Interviewer: What chemical problem does this site pose?

Designer: The target is a nitroreductase family deazaflavin-dependent oxidoreductase from Micromonosporaceae. Its site mixes a greasy surface of isoleucine, proline, alanine and tryptophan with scattered lysines. A binder has to cover the first without burying unpaired charge, and answer the second with acids. The binder here is a nanobody, a single antibody domain with three variable loops, CDR1 to CDR3. Every structure and every verdict we discuss is a computed estimate from a modelled interface, not a measurement.

Interviewer: Here are the sequences, each numbered straight along its chain.

Target: MPIRRFVEYLGHQGWFARMNRSVLPPLDKAMTKVTGGRLIALGIVPALMLTTTGKKSGLPRNQPLAYIPDGENMVLIGSNWGGKKHPGWSYNLIANPKATARVKGKTYPVTARLLEGAERAEKWQKALAIWPAYATYQKRCAPRQIRLFLLTKD

Starting nanobody: QVQLQESGGGLVQAGGSLRLSCAASGSTSGIYNMGWYRQAPGKLRELVAAIFSSGITYYADSVKGRFTISRDNAKNTVYLQMNSLKAEDTAVYYCNAVQYVNDDFNLYWGQGTQVTVSS

Interviewer: The first trial is N33L + F52W. What do the old residues do?

Designer: In the parent sequence, the side chain of binder Asn33, in CDR1, hydrogen-bonds to the backbone of target Ala129. Binder Phe52, in CDR2, packs against target Trp131 and Pro132. With both swaps, predicted affinity is lower, so the parent sequence stays. Leu33 and Trp52 both rest on target Pro132, the pose shifts, and binder Tyr58 loses its contacts with target Pro132 and Thr136. Leucine's side chain cannot hydrogen-bond, which may contribute, but the two swaps are not separated.

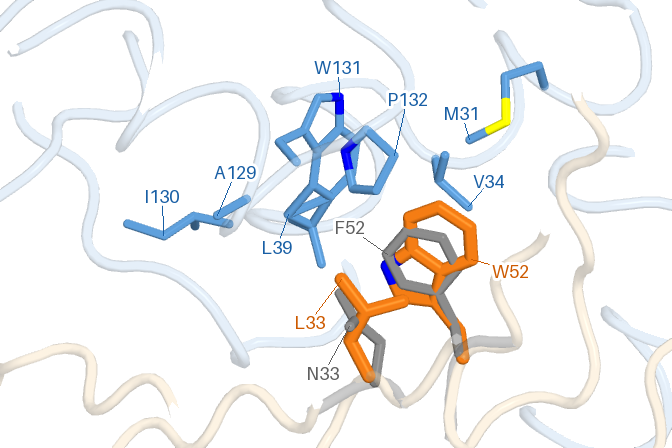
N33L + F52W beside target Ala129, Ile130, Trp131 and Pro132, with the old side chains gray, the new ones orange and the target's residues blue. Only one of the repeated predictions is pictured each time, with dashes for its possible hydrogen bonds; the description keeps to bonds found in a majority of the models.

Interviewer: Next, N33L + F105E. What is at 105?

Designer: Binder Phe105, in CDR3, sits among target Phe6, Pro46, Pro69 and Ile130, while Asn33 holds the Ala129 backbone. This pair underperforms the parent sequence in silico and is dropped. The modelled pose is a different one: Glu105 now meets target Arg38 and Trp131, and Leu33 touches target Ile44. A plausible reason is that a charged glutamate suits a greasy pocket poorly.

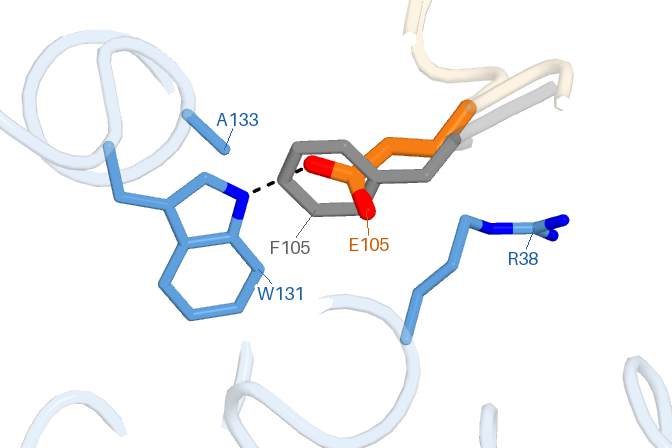
F105E with target Arg38, Trp131 and Ala133.

Interviewer: Then Y32I + S53L + F105Y.

Designer: Binder Tyr32, in CDR1, packs on target Ile44 and Ile130. Ser53, in CDR2, has no steady contact, and Phe105 is in its greasy pocket. The modelled interface is essentially unchanged, and the parent sequence is kept. Ile32 and Leu53 find no steady partner, but Tyr105 still packs on target Pro69 and Ile130, and its side chain hydrogen-bonds to the backbone of target Ile44. That new bond may offset what Tyr32 gave up.

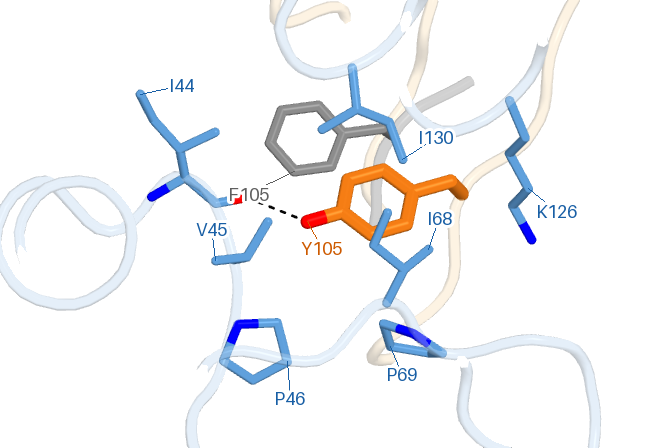
F105Y with target Ile44, Ile68, Pro69, Lys126 and Ile130.

Interviewer: What about F105V + L107D?

Designer: Binder Leu107, also in CDR3, packs on target Lys126 and Ala129, near Phe105's pocket. Here the modelled interface deteriorates sharply, and the parent sequence stands. The model settles on no reliable pose, so there are no new contacts to read. Shrinking one greasy side chain while charging another probably weakens the hydrophobic core, though the trial cannot say which swap matters more.

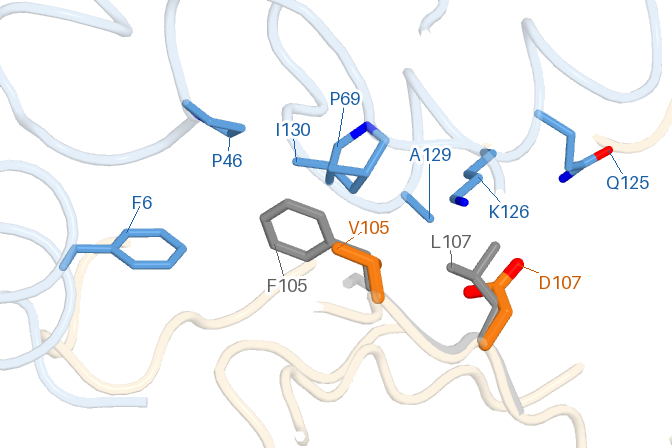
F105V + L107D, laid onto the earlier pose, with target Pro46, Pro69, Ala129 and Ile130.

Interviewer: Now F52Y + D104S, which touches a charge.

Designer: Yes, binder Asp104, in CDR3, forms a salt bridge with target Lys126, and Phe52 packs on target Trp131 and Pro132. Predicted affinity stays level, so nothing carries forward. Tyr52 keeps target Pro132, while Ser104 has no steady contact. Asn33 gains a hydrogen bond to the backbone of target Ile130, and Tyr100 reaches target Pro46. Those gains may compensate for the missing salt bridge.

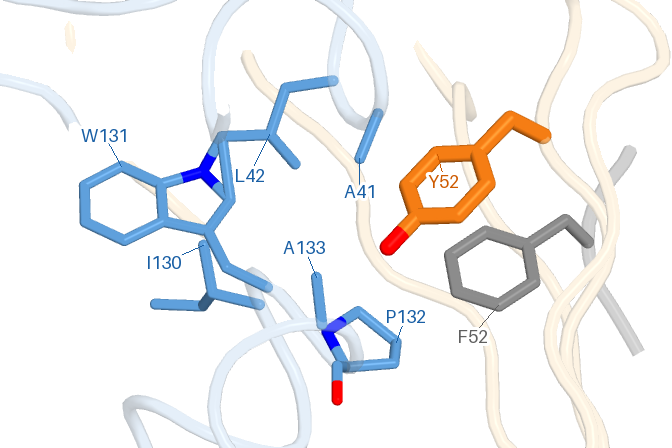
F52Y with target Ile130, Trp131 and Pro132.

Interviewer: And Y58D + Y100F?

Designer: Binder Tyr58, in CDR2, packs on target Pro132 and hydrogen-bonds to Thr136. Tyr100, in CDR3, lies on target Phe6. Predicted affinity decreases, and the parent sequence remains. Asp58 makes only marginal contact with target Pro132 and Ala133, whereas Phe100 packs on target Ile44 and Pro46. Replacing a ring with a small charged group beside proline is the likelier weakness, though that is an inference from a paired trial.

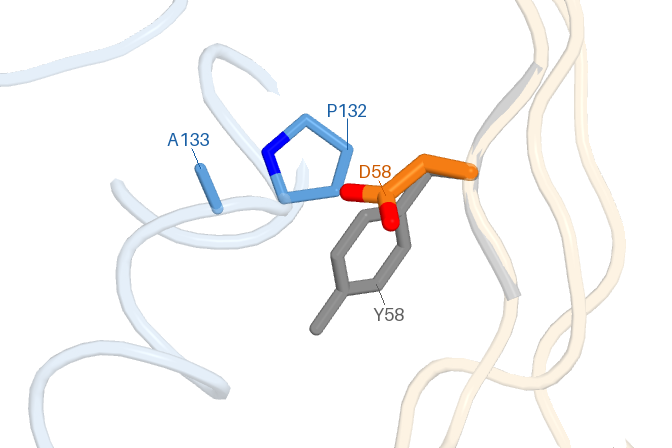
Y58D with target Pro132 and Ala133.

Interviewer: Position 58 again, with F52S + Y58W.

Designer: The old residues are the same Phe52, on target Trp131 and Pro132, and Tyr58, on target Pro132 and Thr136. This time the modelled interface improves, and both swaps enter the parent sequence. Trp58 packs on target Pro132 and Ala135 and keeps the Thr136 hydrogen bond; Ser52 hydrogen-bonds to target Asp28. The larger ring at 58 may cover more greasy surface, but the effect of Ser52 is not isolated.

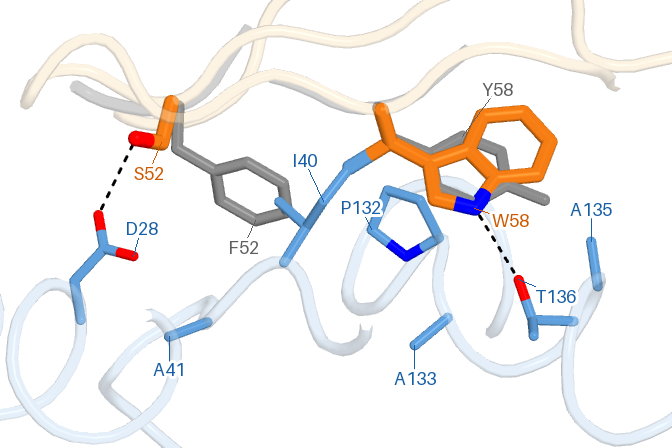
F52S + Y58W with target Asp28, Pro132, Ala135 and Thr136.

Interviewer: From that new parent, W58I + D103N.

Designer: Trp58 has the contacts just described, and binder Asp103, in CDR3, forms a salt bridge with target Lys104. The double swap underperforms in silico, so neither is kept. Ile58 holds only target Pro132, and Asn103 has no steady contact. Asparagine is neutral and cannot form the salt bridge, while isoleucine has no ring; either loss could explain the drop.

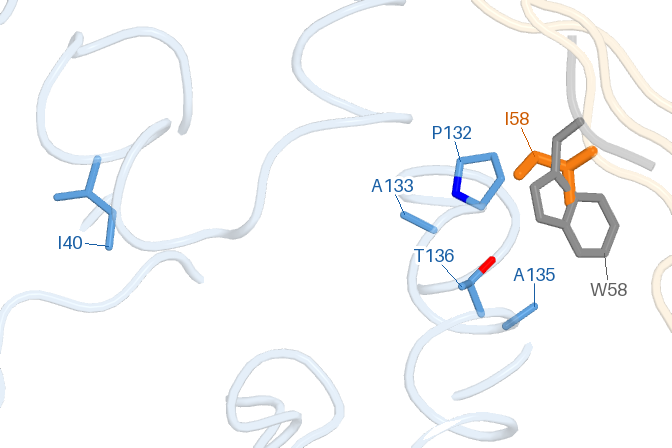
W58I with target Pro132, Ala133, Ala135 and Thr136.

Interviewer: Y32K + W58F + L107F changes three places.

Designer: Tyr32 now only grazes target Leu42 and Ile130, Trp58 is as before, and Leu107 packs on target Lys126 and Ala129. Predicted affinity increases, and all three swaps carry forward. Lys32 packs on target Ile44, Phe58 spans target Trp131, Pro132, Ala133 and Thr136, and Phe107 reaches target Ala129 and Ile130. Aromatic rings at 58 and 107 seem to suit this greasy surface, though no single swap can claim the gain.

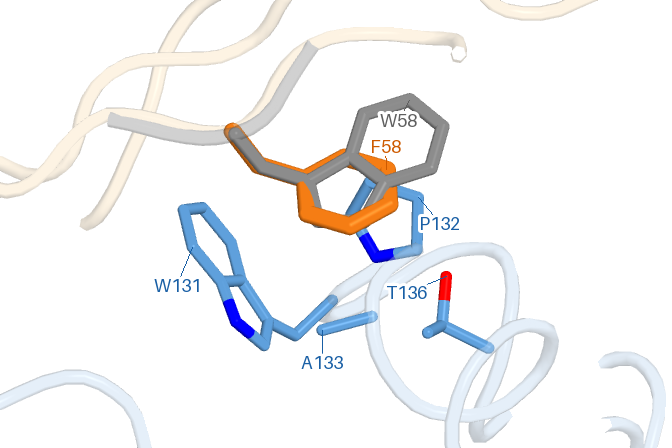
W58F with target Trp131, Pro132, Ala133 and Thr136.

Interviewer: Then K32Y + F105Y, which puts tyrosine back at 32.

Designer: In the parent sequence, Lys32 packs on target Ile44, and Phe105 on target Val45, Pro46, Pro69 and Ile130. Predicted affinity is lower with the pair, and the parent sequence holds. Tyr32 hydrogen-bonds to the backbone of target Ile130, and Tyr105 keeps most of its greasy neighbours. Binder Ala50 does lose target Trp131 and Pro132 as the pose shifts, but the contacts don't clearly explain the result.

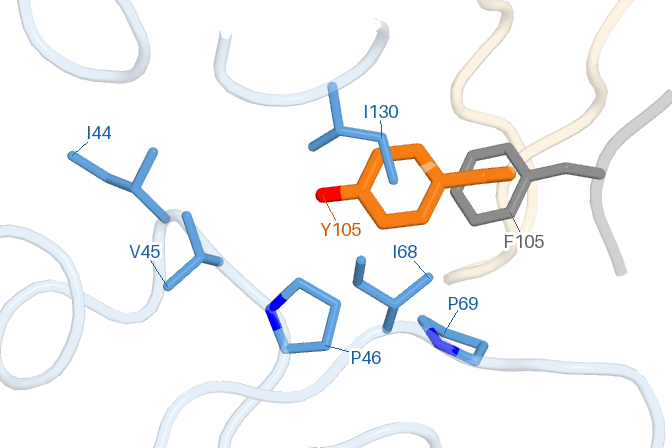
F105Y with target Val45, Pro46, Pro69 and Ile130.

Interviewer: Y100T + F105L + F107L trims three rings.

Designer: Those rings pack on target Pro46 and Pro69 from Tyr100, on the Val45 to Ile130 pocket from Phe105, and on target Ala129 and Ile130 from Phe107. Predicted affinity falls steeply, and the parent sequence stays. No dependable pose emerges, so new contacts can't be described. Losing three aromatic side chains at once probably leaves too little greasy contact.

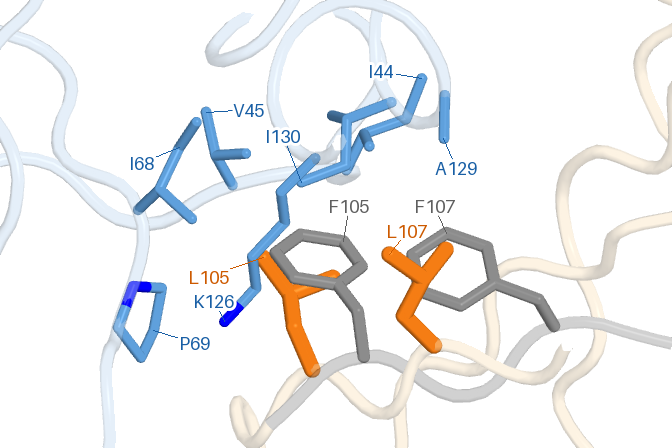
F105L + F107L with target Val45, Pro69, Ala129 and Ile130.

Interviewer: S52F + N96T returns phenylalanine to 52.

Designer: Ser52 packs on target Ile44, and binder Asn96, in CDR3, has no steady contact. The new pair outperforms the parent sequence in silico and replaces it. Phe52 packs on target Ile44, Trp131 and Pro132, while Thr96 still touches nothing steadily. Phenylalanine offers far more greasy surface than serine, a likely reason, though a contribution from Thr96 can't be excluded.

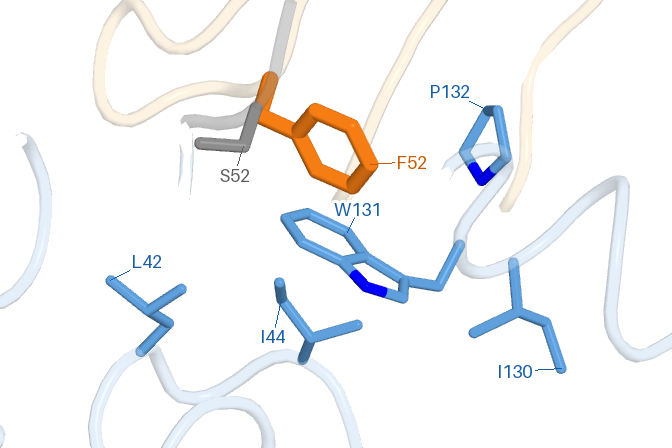
S52F with target Ile44, Trp131 and Pro132.

Interviewer: What of G55Q + F105I?

Designer: Binder Gly55, in CDR2, has no steady contact; Phe105 packs on target Ile68, Pro69 and Ile130. The modelled interface deteriorates, and the swaps are discarded. Gln55 also lacks a steady contact, and Ile105 keeps target Pro69 and Ile130 but not Ile68. Tyr100 loses target Pro46 and Pro69 too. Isoleucine is greasy but has no aromatic ring, which may be the shortfall.

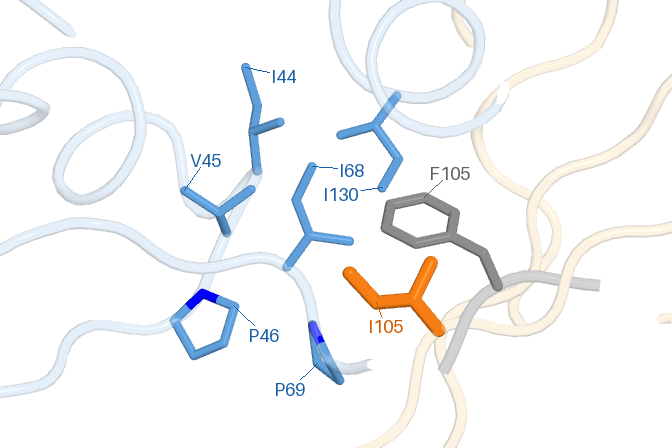
F105I with target Ile68, Pro69 and Ile130.

Interviewer: F52D + F58I + V98I?

Designer: Phe52 packs on target Ile44, Trp131 and Pro132, Phe58 on target Pro132 and Ala133, and binder Val98, in CDR3, on target Ala129 and Ile130. Predicted affinity drops heavily, leaving the parent sequence in place. The model gives no trustworthy pose. An acid at 52 amid greasy residues is a reasonable suspect, but three swaps are entangled.

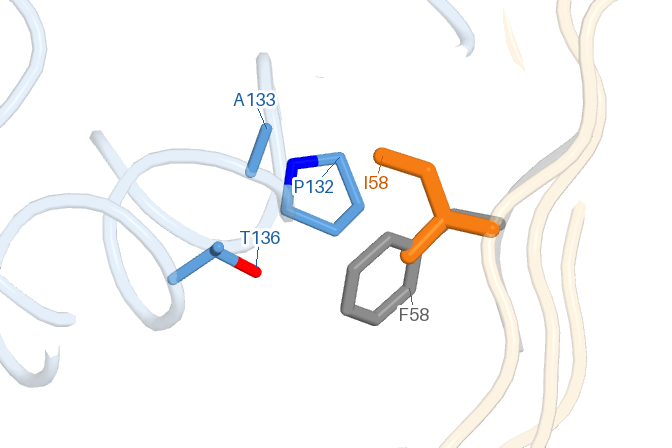
F58I, laid onto the earlier pose, with target Pro132, Ala133 and Thr136.

Interviewer: And I56W + Y100M?

Designer: Binder Ile56, in CDR2, packs on target Leu42, and Tyr100 on target Pro46 and Pro69. The pair underperforms the parent sequence in silico, which therefore stays. Trp56 turns to target Trp131, and Met100 has only a faint contact with target Ile44. Losing the tyrosine ring against the prolines may be the cost.

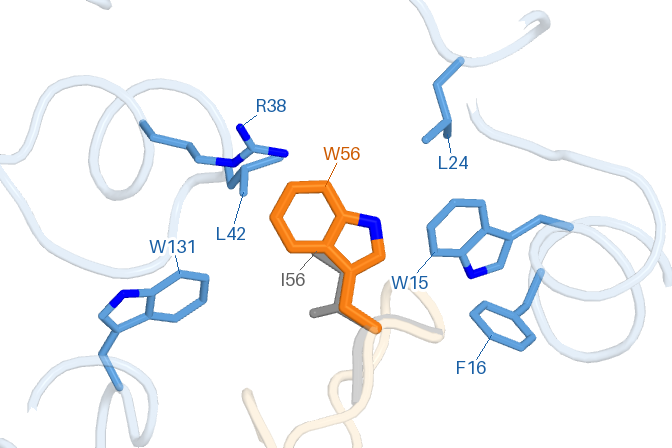
I56W with target Leu42 and Trp131.

Interviewer: So which design leads overall?

Designer: The one from the S52F + N96T trial. Against the starting nanobody it carries Y32K, Y58F, N96T and L107F, with Phe52 restored, and its predicted affinity is much higher.

Leading design: QVQLQESGGGLVQAGGSLRLSCAASGSTSGIKNMGWYRQAPGKLRELVAAIFSSGITFYADSVKGRFTISRDNAKNTVYLQMNSLKAEDTAVYYCTAVQYVNDDFNFYWGQGTQVTVSS

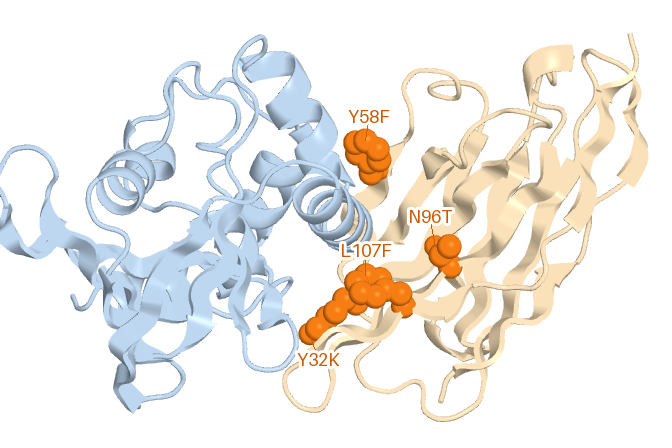
The whole complex, target pale blue and binder pale orange, with the side chains that differ from the start as orange spheres.

Interviewer: What does this target want from a binder?

Designer: The predictions favor aromatic side chains at binder 58, 105 and 107, against the greasy surface around target Pro132, Pro69 and Ala129 to Ile130. At 58, tryptophan and phenylalanine appear in improved designs, while aspartate and isoleucine appear only in weaker ones. At 105, phenylalanine is the safest choice: tyrosine is level once and worse once, and glutamate, valine, leucine and isoleucine all come with losses. Position 52 is more forgiving, since serine arrives with one gain, but phenylalanine replaces it with another; aspartate there is best avoided. Tyr100 is worth keeping, as is Asn33 for its hydrogen bonds to the target's backbone. Among the acids, Asp103 looks useful opposite target Lys104, Asp104 looks dispensable, and Asp61, paired with target Lys139, is never tested. Most swaps come in groups, so these are leanings rather than rules.